The binder covered a β-sheet face of the target, a DUF3800 domain-containing protein from the Terrabacteria group, along with adjoining loops and one side of a helix. This surface mixed hydrophobic side chains with several arginines. All structures and binding outcomes described here were computed, and none was measured.

Target sequence: MSSGQDEDSVSQPDRSVLEQEMVRTAFQKKAVSRLPATDVLDLAIAFFTDRGYRAGKTGRPNQIFVMGGREGGLPRVTGEVAARADVGRPGVTLVTLDSFGERLGPAMEAFYQELRNRRKQAR

Starting binder, a 93-residue minibinder: MKKIKKEVYLKSIGKPVEVEITIEGNEIVIDIEVDVPEITEEIQKDVKEVVEEIIKELLKEYPNIFQVLVMVVNKGKNYFMLKFTPFELKKLQ

Here is the predicted structure of the unmutated complex.
């Protein structure tokens, strides 16, 4: 609603503004985990639900979605946790974290650190 | 913000279920309440088909929707989610 948008009655961001905000607030990381893929996804659901997000399964076996609230008047922010089993060798799960949103990004970072901490403790 | 509440028949459950559609800005949130022992794969498929038809009709009135988020709530808990991206919404138009 700031520069470039000067509406006097009804206004909503055009698509390019939404896309710019998504890029600015994007979070993308990959992690390696020794947890089974299903355990990673269950952990993610619990982790984000505990932090006030909606999180759930999608009907695809290797992913979950995270849904947040509106941030800065934009559409609700979303994220994805995908887990792929046995990448490179048995027992290695590749976890892909992807989201947009100023608050969801740090929450995704916190989940990444949780996975990393668990990996350090599982020796 | 516009809210639409209605009942929609789900063949996998054999009865109408409550659906709440919230339209705000460039987004739609569809909340579906069910009361079943579990959300089976058959129910998930049925929900997706029903929701796609609902979205097709909504896009006629709201063509600039950026995303649609679907939440199936069973007995007050979240169990199943769908997201329709701009790309997927274009396919429904």
């Amino acid at each position: 609603m700031s520069s470039g948008q000067d509406e006097d009655s009804v206004s909503q961001p055009d698509r390019s503004v939404l896309e710019q905000e998504m890029v600015r607030t994007a979070f993308q990381k990959k992690a390696v985990s020794r947890l089974p893929a299903t355990d990673v996804l269950d952990l993610a659901i619990a982790f984000f639900t505990d932090r006030g997000y909606r999180a759930g399964k999608t009907g695809r076996p290797n992913q979950i979605f995270v849904m947040g609230g509106r941030e800065g008047g934009l559409p609700r922010v979303t994220g994805e946790v995908a887990a792929r089993a046995d990448v490179g060798r048995p027992g290695v799960t590749l976890v892909t974290l992807d989201s947009f949103g100023e608050r969801l990004g740090p929450a995704m970072e916190a989940f990444y650190q949780e996975l990393r901490n668990r990996r350090k403790q599982a020796r | 913000m516009k809210k639409i509440k209605k009942e929609v028949y789900l063949k996998s459950i054999g009865k109408p279920v409550e659906v709440e559609i919230t339209i705000e800005g460039n987004e739609i949130v569809i909340d579906i309440e069910v009361d079943v022992p579990e959300i089976t794969e058959e129910i998930q498929k049925d929900v997706k088909e029903v929701v796609e038809e609902i979205i097709k009709e909504l896009l006629k009135e709201y063509p600039n929707i950026f995303q649609v988020l679907v939440m199936v709530v069973n007995k007050g808990k979240n169990y199943f989610m769908l997201k329709f991206t701009p790309f997927e919404l274009k396919k429904l138009q």

Each candidate carried mutations in the binder and was compared with the baseline, the best design up to that point.

## Candidate 1

E27V with F80R ranked far worse than the starting design, yielding no reliable pose. Binder Glu27 had formed salt bridges with target Arg70 and Arg76, while binder Phe80 had rested against the target's Thr58 and Gly59. Removing an acid and adding a base plausibly suited this arginine-rich surface poorly.

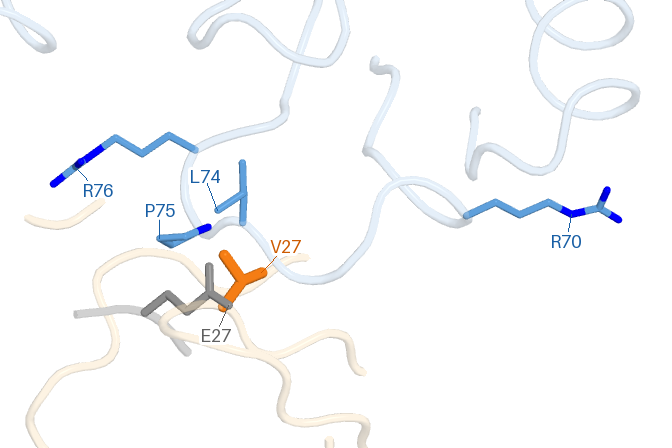
E27V beside target Arg70, Pro75 and Arg76, with the old side chain gray, the new one orange and target residues blue. Throughout, dashed lines are the polar contacts of just the one model drawn; the text goes by what most predictions agree on, which may be fewer bonds.

## Candidate 2

M71R with P86D was predicted to be strongly deleterious. Binder Met71 had packed against target Arg54 and Met67, and binder Pro86 had only grazed target Arg15. The new arginine might have repelled Arg54, but the complex could not be modelled confidently enough to tell.

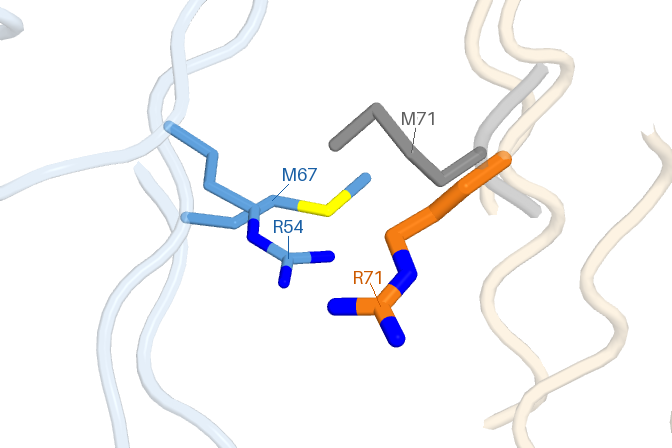
M71R beside target Arg54 and Met67.

## Candidate 3

G25E with M81F scored above the baseline and replaced it. Binder Phe81 retained methionine's packing against target Arg54, Ala55, Gly56 and Met67 and its backbone hydrogen bond to Lys57, while also reaching Phe65. Binder Glu25 found no lasting partner, so fuller hydrophobic packing was the likelier explanation, although neither mutation was tested alone.

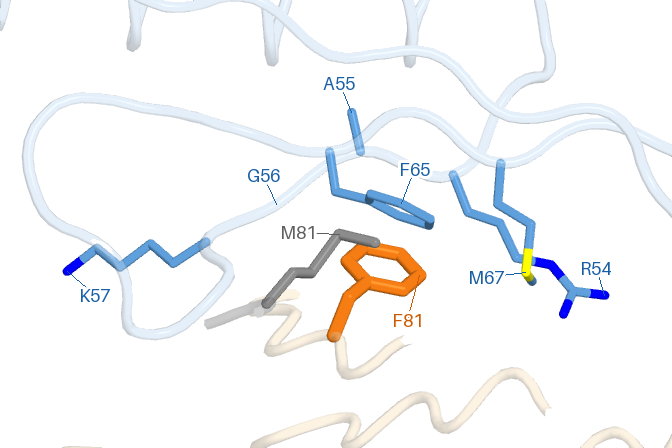
M81F among target Arg54 to Lys57, Phe65 and Met67.

## Candidate 4

F66Y with F81Y ranked worse. Binder Tyr66 lacked phenylalanine's contacts with target Glu19 and Met22. Binder Tyr81 touched only target Thr58 and Phe65 and lost the backbone bond to Lys57, suggesting that its hydroxyl fitted the hydrophobic site poorly.

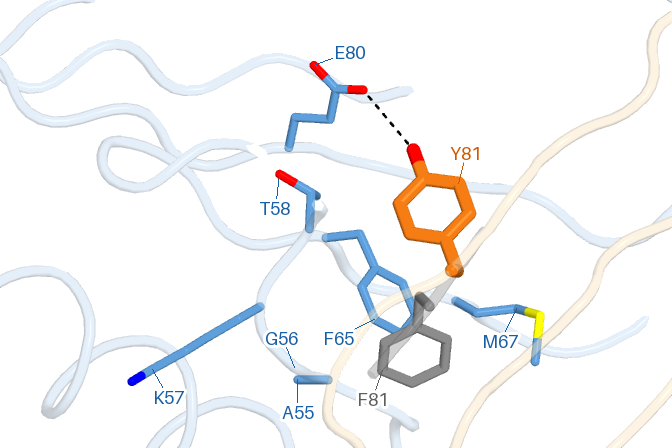
F81Y near target Lys57, Thr58, Phe65 and Met67.

## Candidate 5

Q67R was predicted to stabilize the complex and was carried forward. Like glutamine, binder Arg67 hydrogen-bonded to the backbone of target Arg76, but it traded contact with Pro75 for a hydrogen bond to Thr78 and packing on Phe100. Binder Lys83 also gained a salt bridge to target Glu80. The longer reach apparently outweighed lost salt bridges to target Arg54 and Arg70.

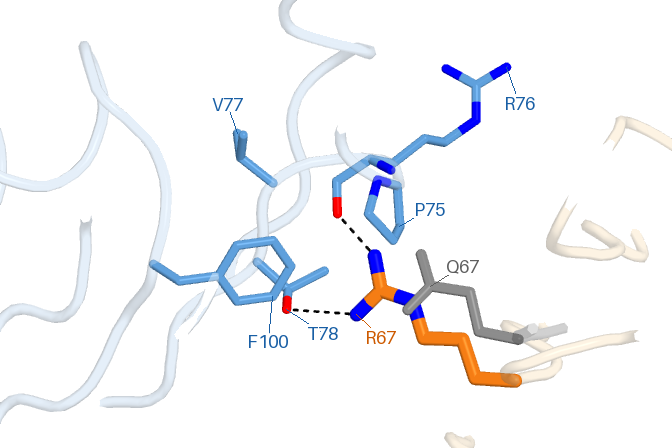
Q67R beside target Pro75, Arg76, Thr78 and Phe100.

## Candidate 6

Combining E24R, Y79R and F81Y made binding far less likely, by the model, and left no dependable pose. Binder Glu24 had paired with target Arg70 and Arg76, and binder Tyr79 had lain against target Arg54. Both replacements risked charge repulsion, compounded perhaps by the hydroxyl at binder position 81.

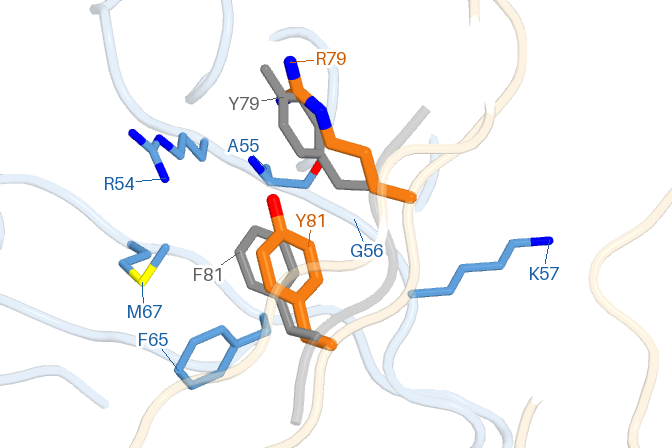
F81Y and Y79R near target Arg54, Lys57, Phe65 and Met67.

## Candidate 7

F81A alone scored far below the baseline. Binder Ala81 kept the backbone bond to target Lys57 and touched Phe65, but no longer covered Arg54, Ala55, Gly56 or Met67. Backbone pairing therefore seemed insufficient without a large side chain filling this site.

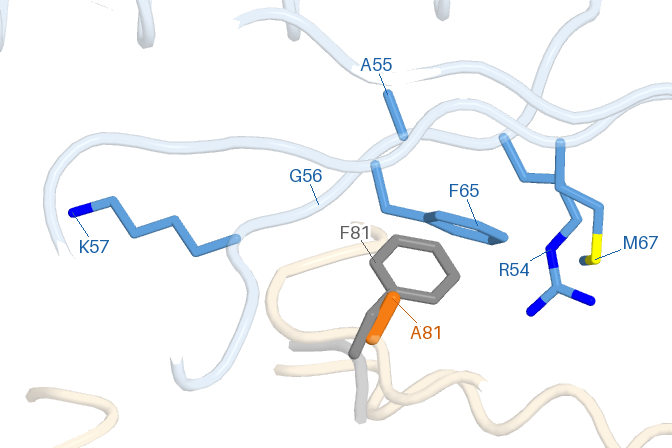
F81A among target Arg54 to Lys57, Phe65 and Met67.

## Candidate 8

E24V with Y79L ranked far worse, and the binder could not be placed with confidence. Valine could not reproduce binder Glu24's salt bridges, and leucine lacked the flat ring that binder Tyr79 had laid against target Arg54. Either loss could have been responsible.

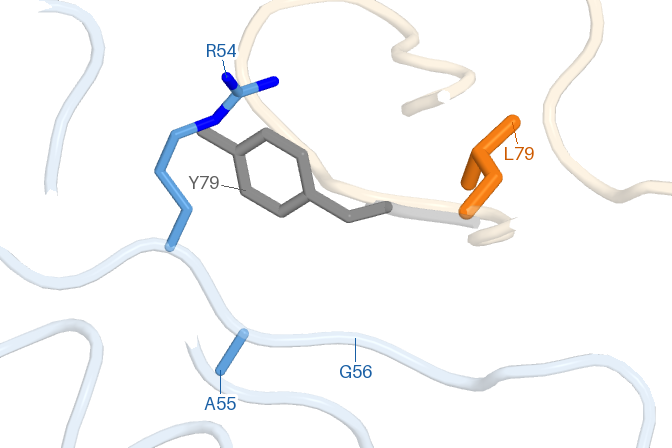
Y79L beside target Arg54, Ala55 and Gly56.

## Candidate 9

L69F, F80V and F81Y together were predicted to destabilize the complex greatly. Binder Phe69 kept leucine's contacts with target Met67, Arg76 and Thr78 but lost Phe65. Binder Val80 left target Thr58 and took over the backbone bond to Lys57, while binder Tyr81 had no persistent contact, suggesting that their strand had slipped.

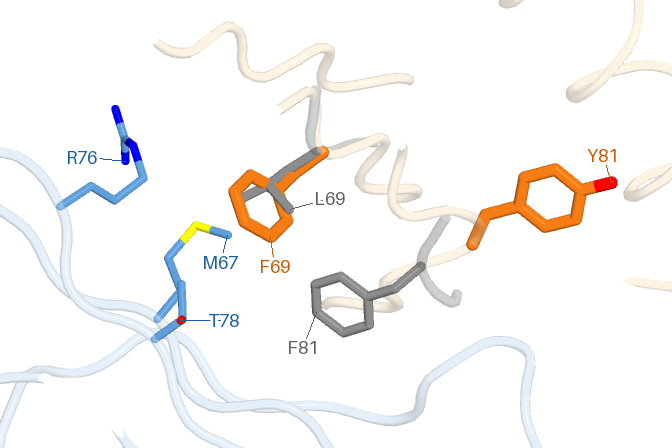
F81Y and L69F with target Met67, Arg76 and Thr78, the old binder superimposed on the new pose.

## Candidate 10

F66R proved strongly deleterious in the prediction. Binder Phe66 had packed against Arg15, Glu19 and Met22 on the target helix, whereas arginine retained only Met22. Neighboring binder Arg67 also lost target Phe100. A flexible, charged side chain appeared a poor substitute for the ring.

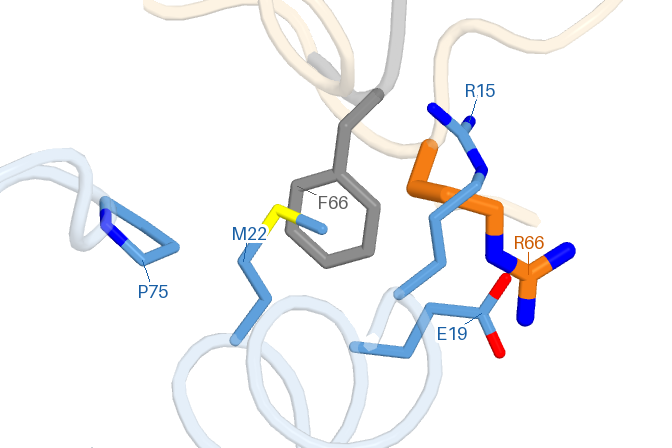
F66R near target Arg15, Glu19, Met22 and Pro75.

## Candidate 11

The combination of E27A, R67H and Y79H scored far below the baseline, with no credible pose. Alanine removed the carboxylate that had bonded to target Arg76, and the histidines were shorter than the side chains that had reached target Phe100 and Arg54. Their separate effects remained unresolved.

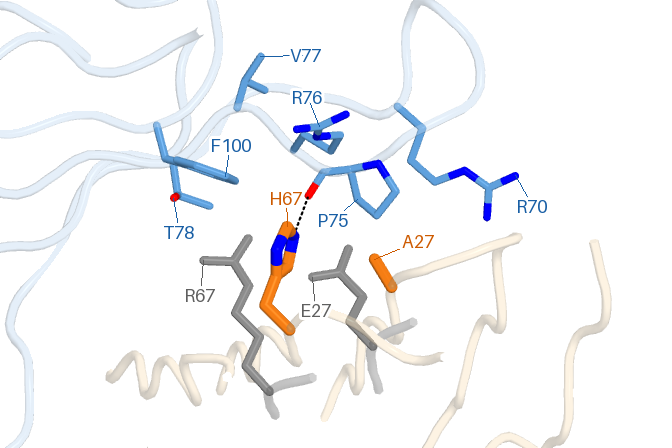
R67H and E27A near target Arg70, Arg76, Thr78 and Phe100.

## Candidate 12

With I65K and L69Q, the model judged binding much less likely. The backbone bond from binder position 65 to target Arg15 disappeared. Binder Gln69 touched only target Met67, where leucine had also met Phe65, Arg76 and Thr78, consistent with a polar amide being unsuited to this largely nonpolar patch.

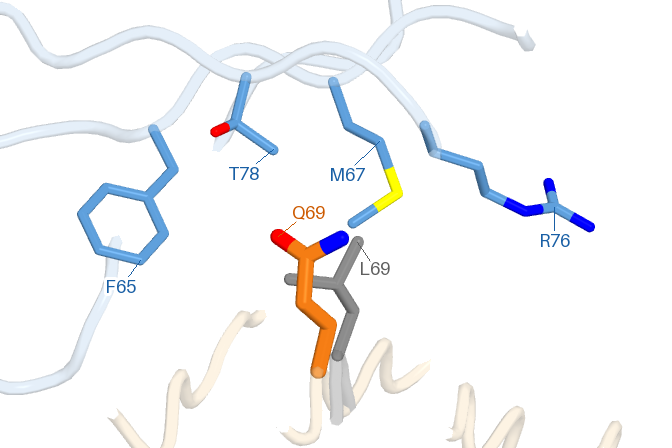
L69Q beside target Phe65, Met67, Arg76 and Thr78.

## Candidate 13

E27D with F80Y ranked better and became the baseline. The shorter binder Asp27 gave up the salt bridge to target Arg76 but kept the hydrogen bond to its backbone and the packing on Pro75. Binder Tyr80 touched target Gly59 as well as Thr58, and binder Asn26 reached target Pro75. These small shifts did not clearly explain the gain.

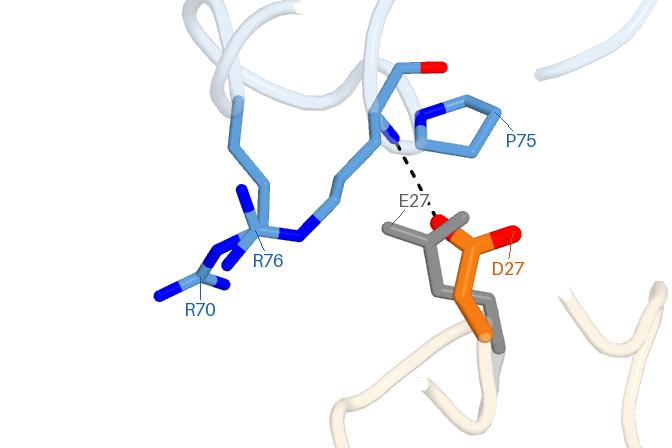
E27D beside target Arg70, Pro75 and Arg76.

## Candidate 14

N26I with V73K scored far below this baseline. Binder Ile26 kept asparagine's contact with target Pro75 but lost Leu18. Binder Val73 had made no regular contact, whereas lysine brought a positive charge close to target Arg54, a possible source of repulsion.

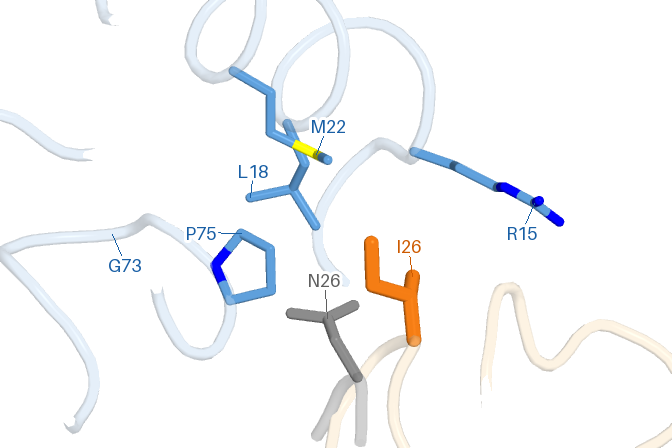
N26I near target Leu18, Gly73 and Pro75.

## Candidate 15

N26I by itself was predicted to be neutral and was not retained. Binder Ile26 packed on target Leu18 and Pro75, as asparagine had. This implicated V73K, alone or in combination, in the preceding loss.

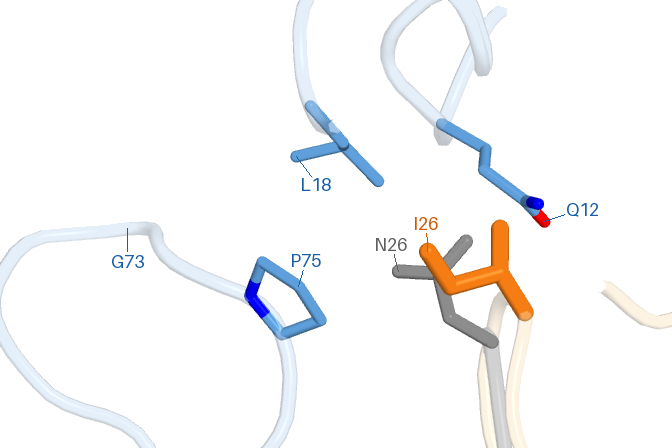
N26I beside target Gln12, Leu18, Gly73 and Pro75.

## Candidate 16

N26I, F66Y and V73K together ranked worse than the baseline. Binder Ile26 additionally touched target Arg70, binder Tyr66 added a hydrogen bond to target Glu19, and binder Lys73 had no settled partner. These contacts did not explain the decline, though it was milder than without F66Y.

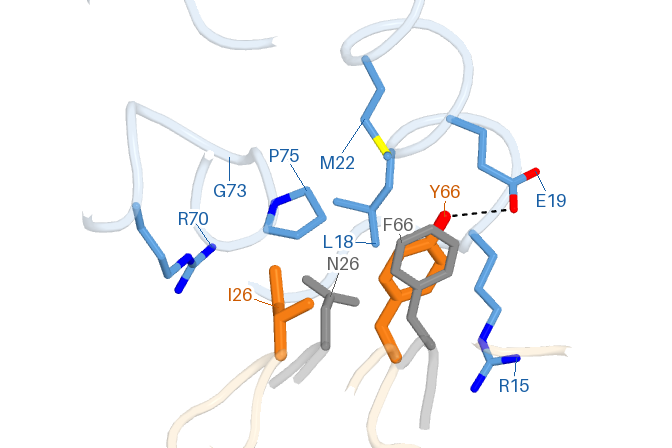
F66Y and N26I near target Arg15, Leu18, Glu19, Met22, Arg70 and Pro75.

## Candidate 17

E52D, F66Y and M71A were jointly predicted to be beneficial and formed the new baseline. Binder Tyr66 exchanged target Leu18 for Glu19 while keeping Arg15, Met22 and Pro75. Binder position 52 stayed clear of the target. Binder Ala71 left target Met67 and only brushed Arg54, which regained its salt bridge with binder Asp31. That bridge had also appeared in poorer candidates, so the source of the gain remained uncertain.

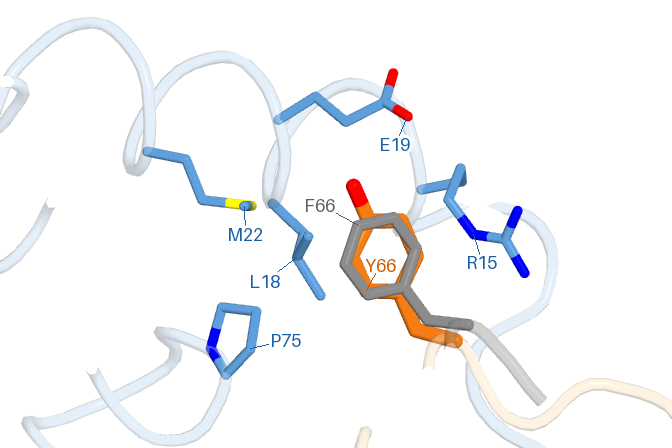
F66Y among target Arg15, Leu18, Glu19, Met22 and Pro75.

## Candidate 18

S12T ranked level with the baseline and was not adopted. Neither side chain at this binder loop position engaged the target consistently, and the loss of binder Tyr66's contact with target Glu19 had no evident cost.

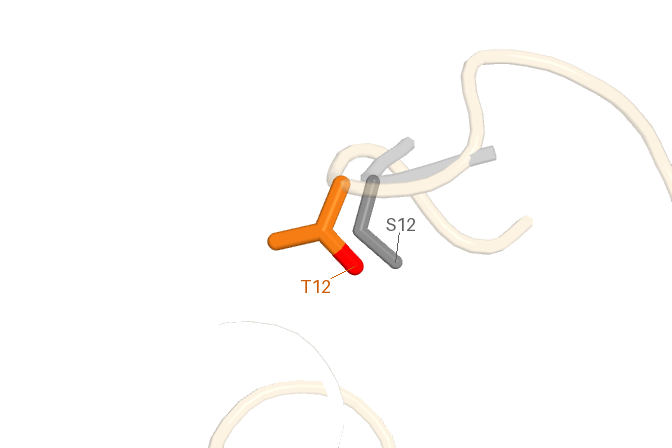
S12T, with no target residue near enough to be drawn.

## The design and its interface

Candidate 17 was the best overall, ranking far better than the start with a confidently predicted interface. It carried G25E, E27D, E52D, F66Y, Q67R, M71A, F80Y and M81F.

Final binder: MKKIKKEVYLKSIGKPVEVEITIEENDIVIDIEVDVPEITEEIQKDVKEVVDEIIKELLKEYPNIYRVLVAVVNKGKNYYFLKFTPFELKKLQ

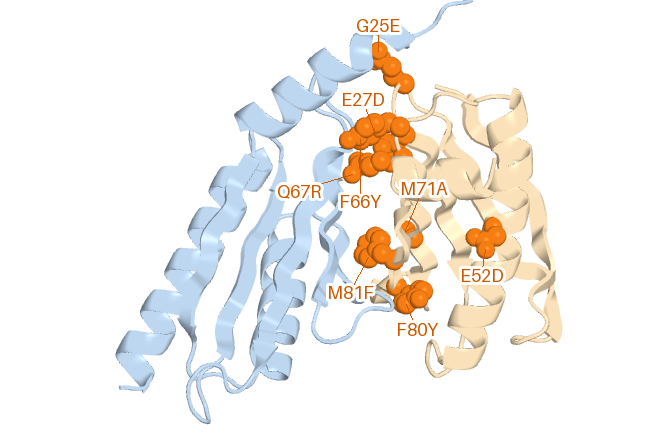
The final complex, with the target pale blue, the binder pale orange and side chains that differ from the start as orange spheres.

The predictions favored a hydrophobic core built on binder Phe81 and Leu69 over target Phe65 and Met67, flanked by binder tyrosines at 79 and 80 and backbone pairing with target Lys57. They also favored an aromatic ring at binder position 66 against the target helix, and the long Arg67 reaching target Thr78 and Phe100. Around this core, the preferred designs kept binder acids at 24, 27 and 31 facing target Arg70, Arg76 and Arg54, with binder Lys83 opposite target Glu80.

The clearest binder changes to avoid were alanine at 81 and arginine at 66, each strongly deleterious alone in the model. On evidence from combined mutations, the predictions also disfavored tyrosine at 81, replacing Leu69, losing the acids at 24 or 27, and adding positive charge at 71, 73 or 79, near target Arg54.